Shaping a minibinder against a DUF4124 protein

The target is a DUF4124 domain-containing protein from Pseudomonadota, or possibly one domain of it: MKNLFFVFALCLSVDSWAGVFKCTDATGHTNYQSSPCTVEHKAVQMNTKTGSSVDLNALERQQAAEAELKKQQSAQEQAEHQAKLDAIAKNKQDAKAQSEMTQTLIKQNPMQFSAFAIPPYDPEKLPAQVKPFETRLPDVEKFRRLAAQKALASGECQRIETDELTAKSKPDQLNFLINCSSGKTFLFNEADLAQP

The starting design is an 85-residue minibinder: GFQLPPGLSPEETFNLLAEMLRRLYPRQAGLEEEMRLSAEAAQEDPEERRTAELVAGMSEEDERDVFAAAEEVEEQYFEEWWRQQ

Computed backbone of the complex, before any changes:
Amino acid sequence: MKNLFFVFALCLSVDSWAGVFKCTDATGHTNYQSSPCTVEHKAVQMNTKTGSSVDLNALERQQAAEAELKKQQSAQEQAEHQAKLDAIAKNKQDAKAQSEMTQTLIKQNPMQFSAFAIPPYDPEKLPAQVKPFETRLPDVEKFRRLAAQKALASGECQRIETDELTAKSKPDQLNFLINCSSGKTFLFNEADLAQP
Amino acid sequence: GFQLPPGLSPEETFNLLAEMLRRLYPRQAGLEEEMRLSAEAAQEDPEERRTAELVAGMSEEDERDVFAAAEEVEEQYFEEWWRQQ
Repeated sequence: MKNLFFVFALCLSVDSWAGVFKCTDATGHTNYQSSPCTVEHKAVQMNTKTGSSVDLNALERQQAAEAELKKQQSAQEQAEHQAKLDAIAKNKQDAKAQSEMTQTLIKQNPMQFSAFAIPPYDPEKLPAQVKPFETRLPDVEKFRRLAAQKALASGECQRIETDELTAKSKPDQLNFLINCSSGKTFLFNEADLAQP
Repeated sequence: GFQLPPGLSPEETFNLLAEMLRRLYPRQAGLEEEMRLSAEAAQEDPEERRTAELVAGMSEEDERDVFAAAEEVEEQYFEEWWRQQ
């Protein structure tokens, strides 16, 4: 008695999807069946309500191609993000290298430079007047050193007391003020300092 | 008299003195606009604002004490250089 109930439930489950797969082999033969096609056959799922059909192999290939494209886009986005981080780190390292050259110059020439003549900027805590030029911080550190050297080379400056990135500076034209012990002031723009 | 705040590292001490000397150092005529723009920028940074206010309130004795502290650093630079000659 219990086995007859089990067989009846299984028969009722089969009605819903009979003839839903159109399987085409490599020779162009088609079979209509209620089960999925073998992987070698072209599968088309037919909607028995509308008569439309879905190529399941083409759908699977499209979904796989879309997944691969998303993976490539994500990898590219990650690489671009890492490149930006590397550029920021390089910028800070280059700025520190320039400021170290300047500090060496000062320490080797205490009669020509005040210890406080060219204080290194901290790339992590820039003064408000320097912060707009953060992407050019290596150039800021290089050119403030060159400005002081140009003032000394003029013969009108015996000792450098202070330097300043002036408020007249623009992203494409840095401007520096140099004060000497005599009270003489020098103003150099970036073009003045790029010349040998 | 002026005294350096307690607990500063050597680097923090150097940076504070450098900022104070820059504000105390006499500037030639015609730099008033530059000084105004620098003061405006400093108002947006609490630490720069505190230092500017400190300098603005200094007596002549306080200024002499700042220059004396800076001279000690200058002497250390000269002594180190001399040892390497």

The site includes a target loop running through Ser114, Ala115 and Phe116, and a neighboring strand surface with Glu161, Thr162, Glu164 and Leu177. The binder's first and fourth helices meet the loop, and the end of its first helix reaches the strands. Every structure and outcome here comes from computer modelling, and none has been tested experimentally.

The first step mutates binder Glu74 to Met, a large predicted loss. From the fourth helix, the glutamate hydrogen-bonds to target Ser114 and the Ala115 backbone and forms a salt bridge with Arg159. Methionine has similar reach but no carboxylate to serve these partners, and the variant has no reliable bound pose.

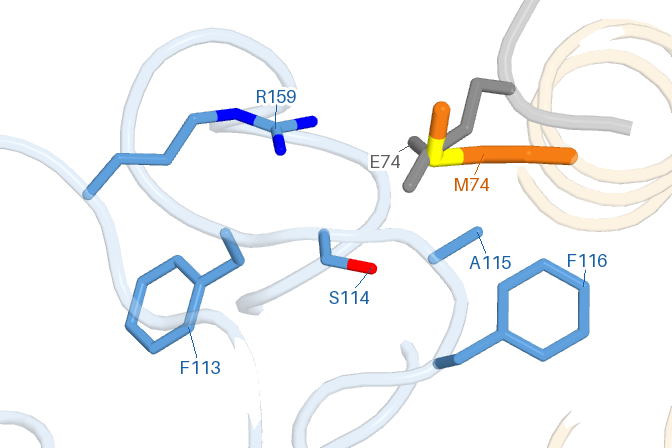
Glu74 to Met, laid onto the earlier pose near Ser114, Ala115 and Arg159, with the old side chain gray, the new one orange and target residues blue. In every panel, a dashed line is a polar contact in that particular model; the text follows the consensus of the predictions, so the two can differ.

Mutating Glu74 to Tyr is expected to give a much weaker binder. The pose shifts, and the tyrosine rests against target Ala115 and Phe116 while hydrogen-bonding to Gln103. These contacts apparently cannot replace the glutamate's polar network.

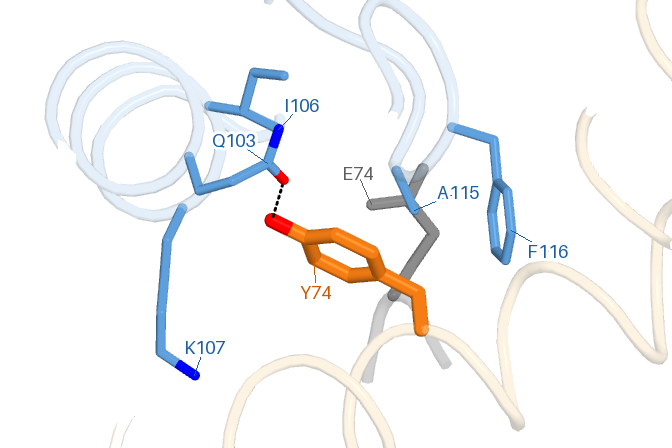
Glu74 to Tyr near target Gln103, Ala115 and Phe116, with the old binder laid onto the new pose.

Binder Leu17 to Gly brings a large predicted loss. This first-helix leucine is part of a hydrophobic cluster around target Phe116, and without it the model cannot place the binder with confidence. Glycine removes the side chain and tends to destabilize helices, so both packing and fold may suffer.

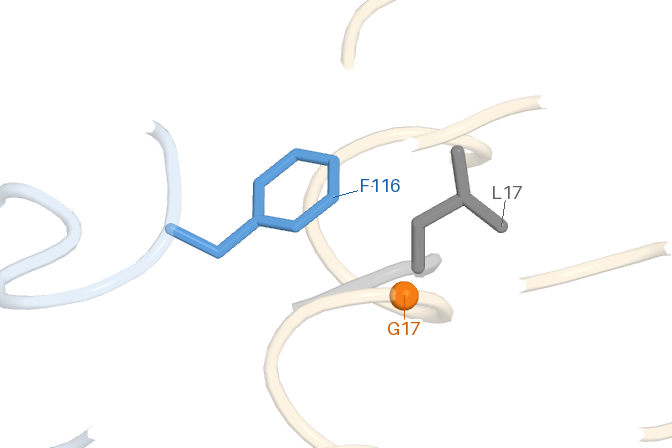
Leu17 to Gly beside target Phe116.

Next, binder Leu31 to Asn gives a predicted gain. In the loop after the first helix, leucine lies against target Leu177, which asparagine only grazes. Elsewhere, binder Tyr25 gains a hydrogen bond to target Glu161 and binder Phe78 settles against Ile106 and Ala115, while some polar contacts of binder Tyr25, Arg27 and Gln28 disappear. The local contact does not explain the gain, which may come from this wider adjustment. The variant becomes the working design.

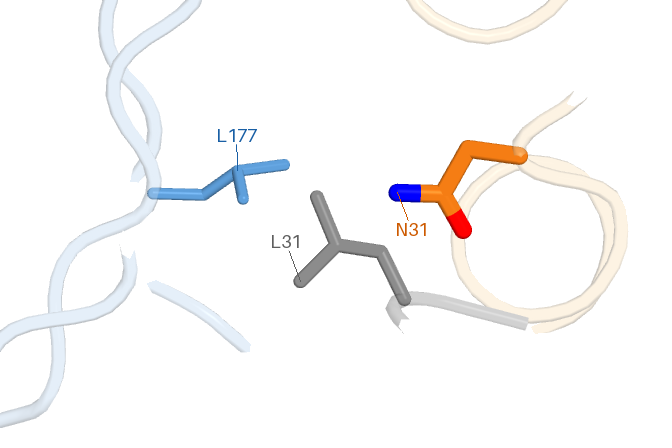
Leu31 to Asn beside target Leu177, with the old binder laid onto the new pose.

The next step combines Arg22 to His, Pro26 to Leu, Met35 to Leu and Ala41 to Leu, and the result is expected to be a stronger binder. In the first helix, His22 trades arginine's salt bridge with target Glu164 for hydrogen bonds to that residue and the backbone of Phe116 and Ala117, and it touches Thr162. Leu26 covers target Glu164 and Leu177, where proline only brushed Asn179.

In the second helix, Leu41 keeps alanine's contact with target Gln129 and also reaches Ala167, while position 35 has no lasting target contact before or after. Binder Asn31 now packs against Leu177 and hydrogen-bonds to Asn179. Fuller coverage of the surface plausibly helps, though no single mutation can take the credit. All four join the working design.

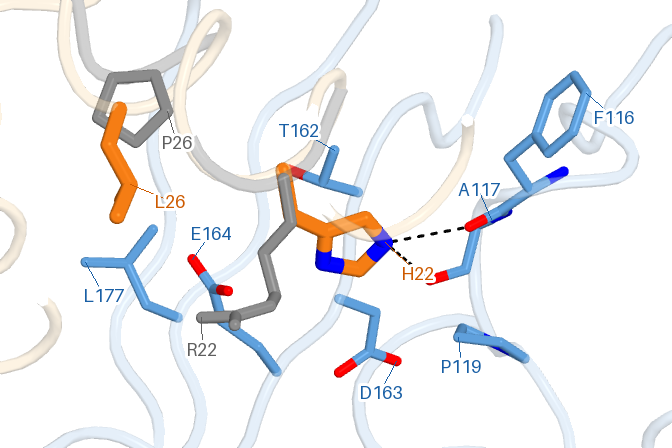
Arg22 to His and Pro26 to Leu among target Phe116, Ala117, Thr162, Glu164 and Leu177.

Together, Ala18 to Tyr, His22 to Thr, Leu26 to Tyr and Asn31 to Leu produce a predicted loss. Tyr18 keeps alanine's contacts with target Phe116 and Pro119 and adds a hydrogen bond to Glu164. However, Thr22 only packs against Glu164, Tyr26 retains just Leu177, and Leu31 cannot hydrogen-bond to Asn179. Binder Glu34 also leaves target Thr166 and Ala167. The cost could lie in any of these changes.

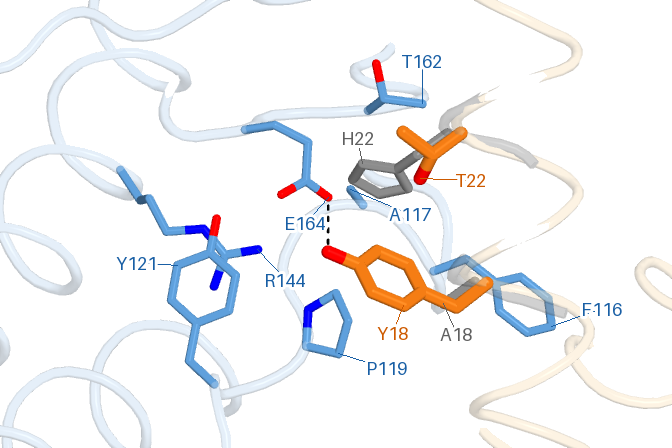
Ala18 to Tyr and His22 to Thr near target Phe116, Pro119, Thr162 and Glu164.

A variant with Ala18 to Phe, His22 to Asn, Leu26 to Met and Glu33 to Arg is expected to be a weaker binder. Phe18 extends to target Thr162, and Met26 keeps leucine's partners. Asn22 hydrogen-bonds to Thr162, Glu164 and Asn179 but no longer to the loop backbone. In the second helix, Arg33 replaces a salt bridge to target Lys168 with a pairing of positive charges. That repulsion is a plausible cause, though it is not tested alone.

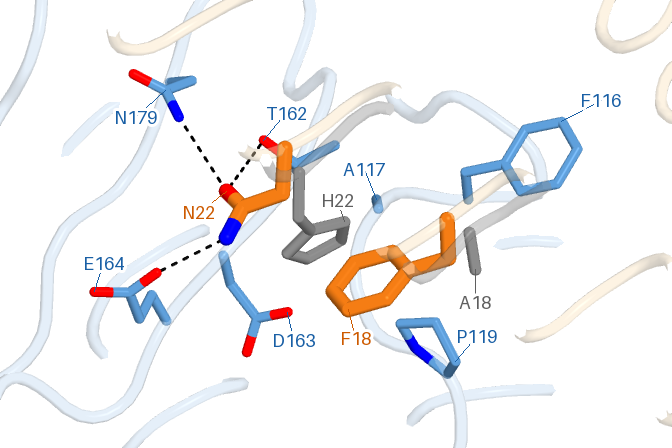
His22 to Asn and Ala18 to Phe near target Phe116, Pro119, Thr162, Glu164 and Asn179.

Phe14 to Arg, Asn31 to Gln, Leu41 to Met and Glu47 to Asp add up to a predicted loss. In the first helix, Arg14 still touches target Phe116 but gives up Ala115, and it brings a charge into the hydrophobic cluster. Gln31 swaps the Asn179 hydrogen bond for contact with Thr185. Met41 keeps the same partners, and Asp47 preserves the salt bridge to target Lys125. Binder His22 also loses its backbone hydrogen bonds, so losing the phenylalanine is only one possible explanation.

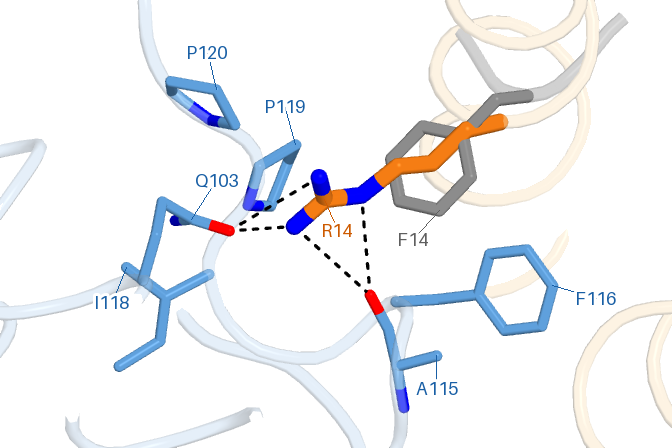
Phe14 to Arg near target Ala115, Phe116 and Pro119.

Binder Tyr25 to Arg leaves predicted binding about the same. Arginine lies along target Glu161 and Thr162 as tyrosine does, turning the hydrogen bond with Glu161 into a salt bridge, while binder Glu74 loses its bond to Ser114. Either long side chain with a hydrogen-bond donor seems to suit this spot. The working design keeps tyrosine.

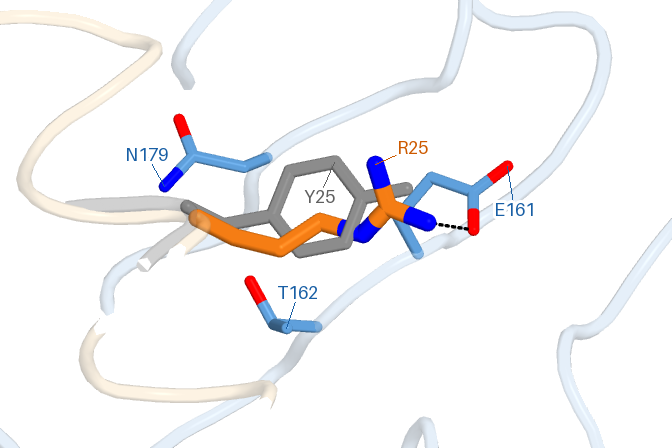
Tyr25 to Arg beside target Glu161, Thr162 and Asn179.

Back in the fourth helix, Glu74 to His is a predicted loss. Histidine still hydrogen-bonds to the target's Ala115 backbone, but it only packs against Ser114, and the Arg159 salt bridge becomes a hydrogen bond. Preserving part of the polar network may be why it costs less than methionine or tyrosine.

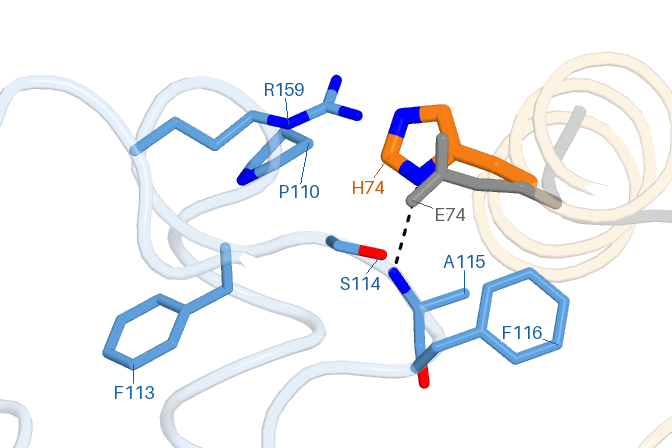
Glu74 to His among target Ser114, Ala115 and Arg159.

Combining His22 to Arg, Tyr25 to Arg, Ser38 to Glu and Trp81 to Phe is expected to make a weaker binder. The arginines form salt bridges with target Glu164 and Glu161, though position 22 lets go of the loop backbone. Phe81 keeps tryptophan's contacts with target Lys107 and Gln108. In the second helix, Glu38 loses serine's hydrogen bond to Gln129 and puts a negative charge near Glu164. Since Arg25 alone is neutral, suspicion falls on the other mutations, with this repulsion a reasonable candidate.

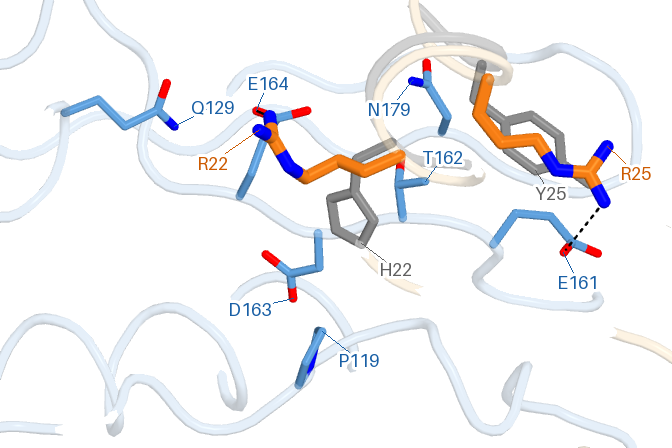
His22 to Arg and Tyr25 to Arg near target Glu161, Thr162 and Glu164.

With binder Asn31 to Tyr, the prediction is essentially unchanged. Tyrosine stays against target Leu177 and exchanges the Asn179 hydrogen bond for one to Thr185. This loop position appears to have room for different polar solutions. Asparagine stays in the working design.

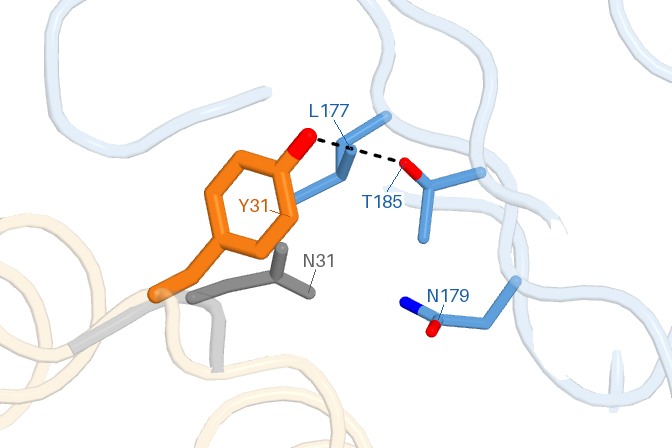
Asn31 to Tyr beside target Leu177, Asn179 and Thr185.

Binder His22 to Lys makes little predicted difference. Lysine simply lies against target Glu164, with none of histidine's hydrogen bonds. Its positive charge near the glutamate may compensate, but the contacts do not establish that. Histidine is retained, although its bonds look dispensable and may not explain the earlier combined results.

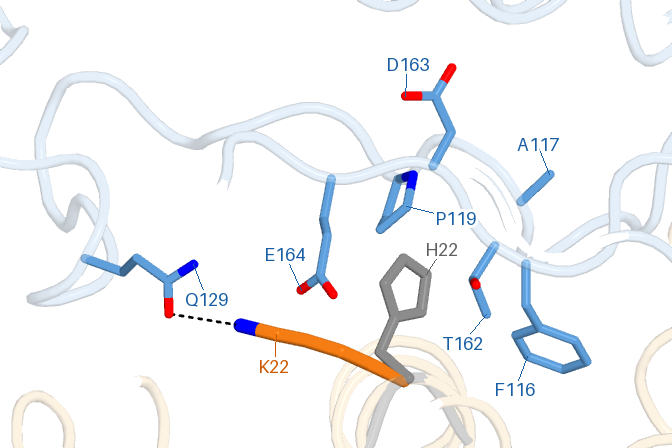
His22 to Lys near target Phe116, Ala117, Thr162 and Glu164.

Mutating Glu74 to Phe causes a large predicted loss. No dependable pose emerges. Like methionine, the nonpolar ring is a poor substitute for a carboxylate facing target Ser114, the Ala115 backbone and Arg159.

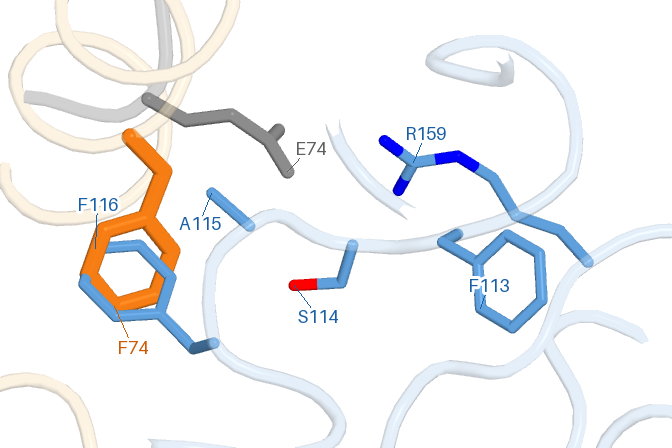
Glu74 to Phe, laid onto the earlier pose near target Ser114, Ala115 and Arg159.

A step with Phe14 to Val, Ala18 to Ile, Glu48 to Phe and Trp81 to Gln is expected to yield a much weaker binder. Val14 makes no consistent target contact, Ile18 keeps Phe116 but loses Pro119, and binder Leu17 and Leu21 come away from Phe116. In the third helix, Phe48 gives up glutamate's contact with target Pro127 and its hydrogen bond to the Ala128 backbone, only skimming Gln129. Gln81 hydrogen-bonds to Lys107 but leaves Gln108. Disruption around Phe116 probably matters, though the mutations cannot be separated.

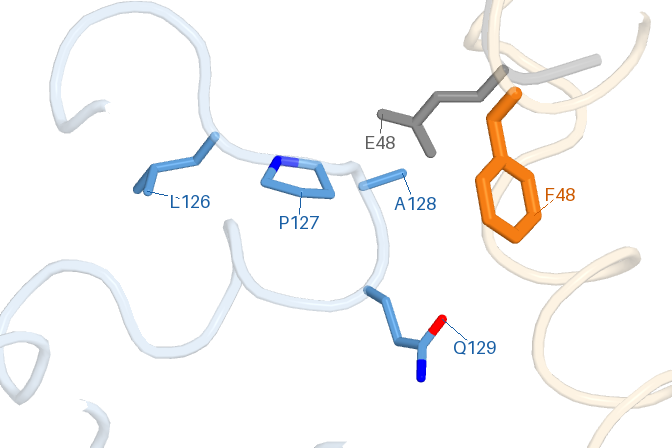
Glu48 to Phe near target Pro127, Ala128 and Gln129.

The best design overall carries Arg22 to His, Pro26 to Leu, Leu31 to Asn, Met35 to Leu and Ala41 to Leu. It has a confidently modelled interface and is expected to be a much stronger binder than the starting design.

Its sequence is: GFQLPPGLSPEETFNLLAEMLHRLYLRQAGNEEELRLSAELAQEDPEERRTAELVAGMSEEDERDVFAAAEEVEEQYFEEWWRQQ

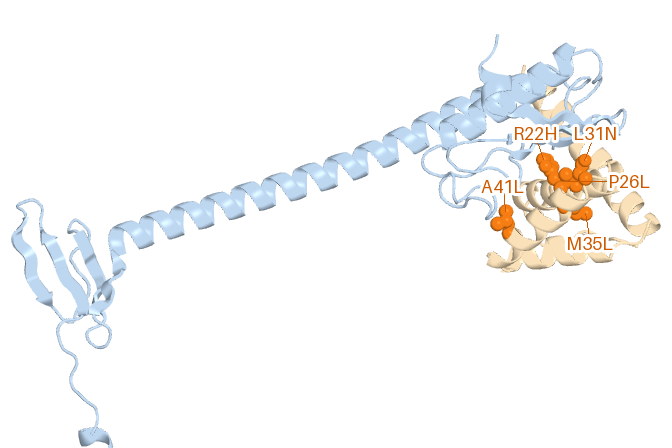
The final complex, with the target pale blue, the binder pale orange and the side chains that differ from the start as orange spheres.

Against this target, the predictions most clearly favor glutamate at binder position 74, facing Ser114, Ala115 and Arg159, and a hydrophobic cradle for Phe116. Binder Phe14, Leu17, Ala18, Leu21, Ala70 and Val73 form that cradle, with Leu17 the only one tested alone. Beside it, binder Tyr77, Phe78 and Trp81 lay aromatic rings against the target helix around Lys107.

Across the strands, the predictions allow more choice: histidine or lysine at binder position 22, tyrosine or arginine at 25, and asparagine or tyrosine at 31. Leucines at 26 and 41 add packing as part of a favorable combination. The predictions argue against replacing Glu74 or stripping side chains from the cradle. More tentatively, they disfavor enlarging Ala18, or placing a positive charge at position 33 near target Lys168 or a negative one at 38 near target Glu164.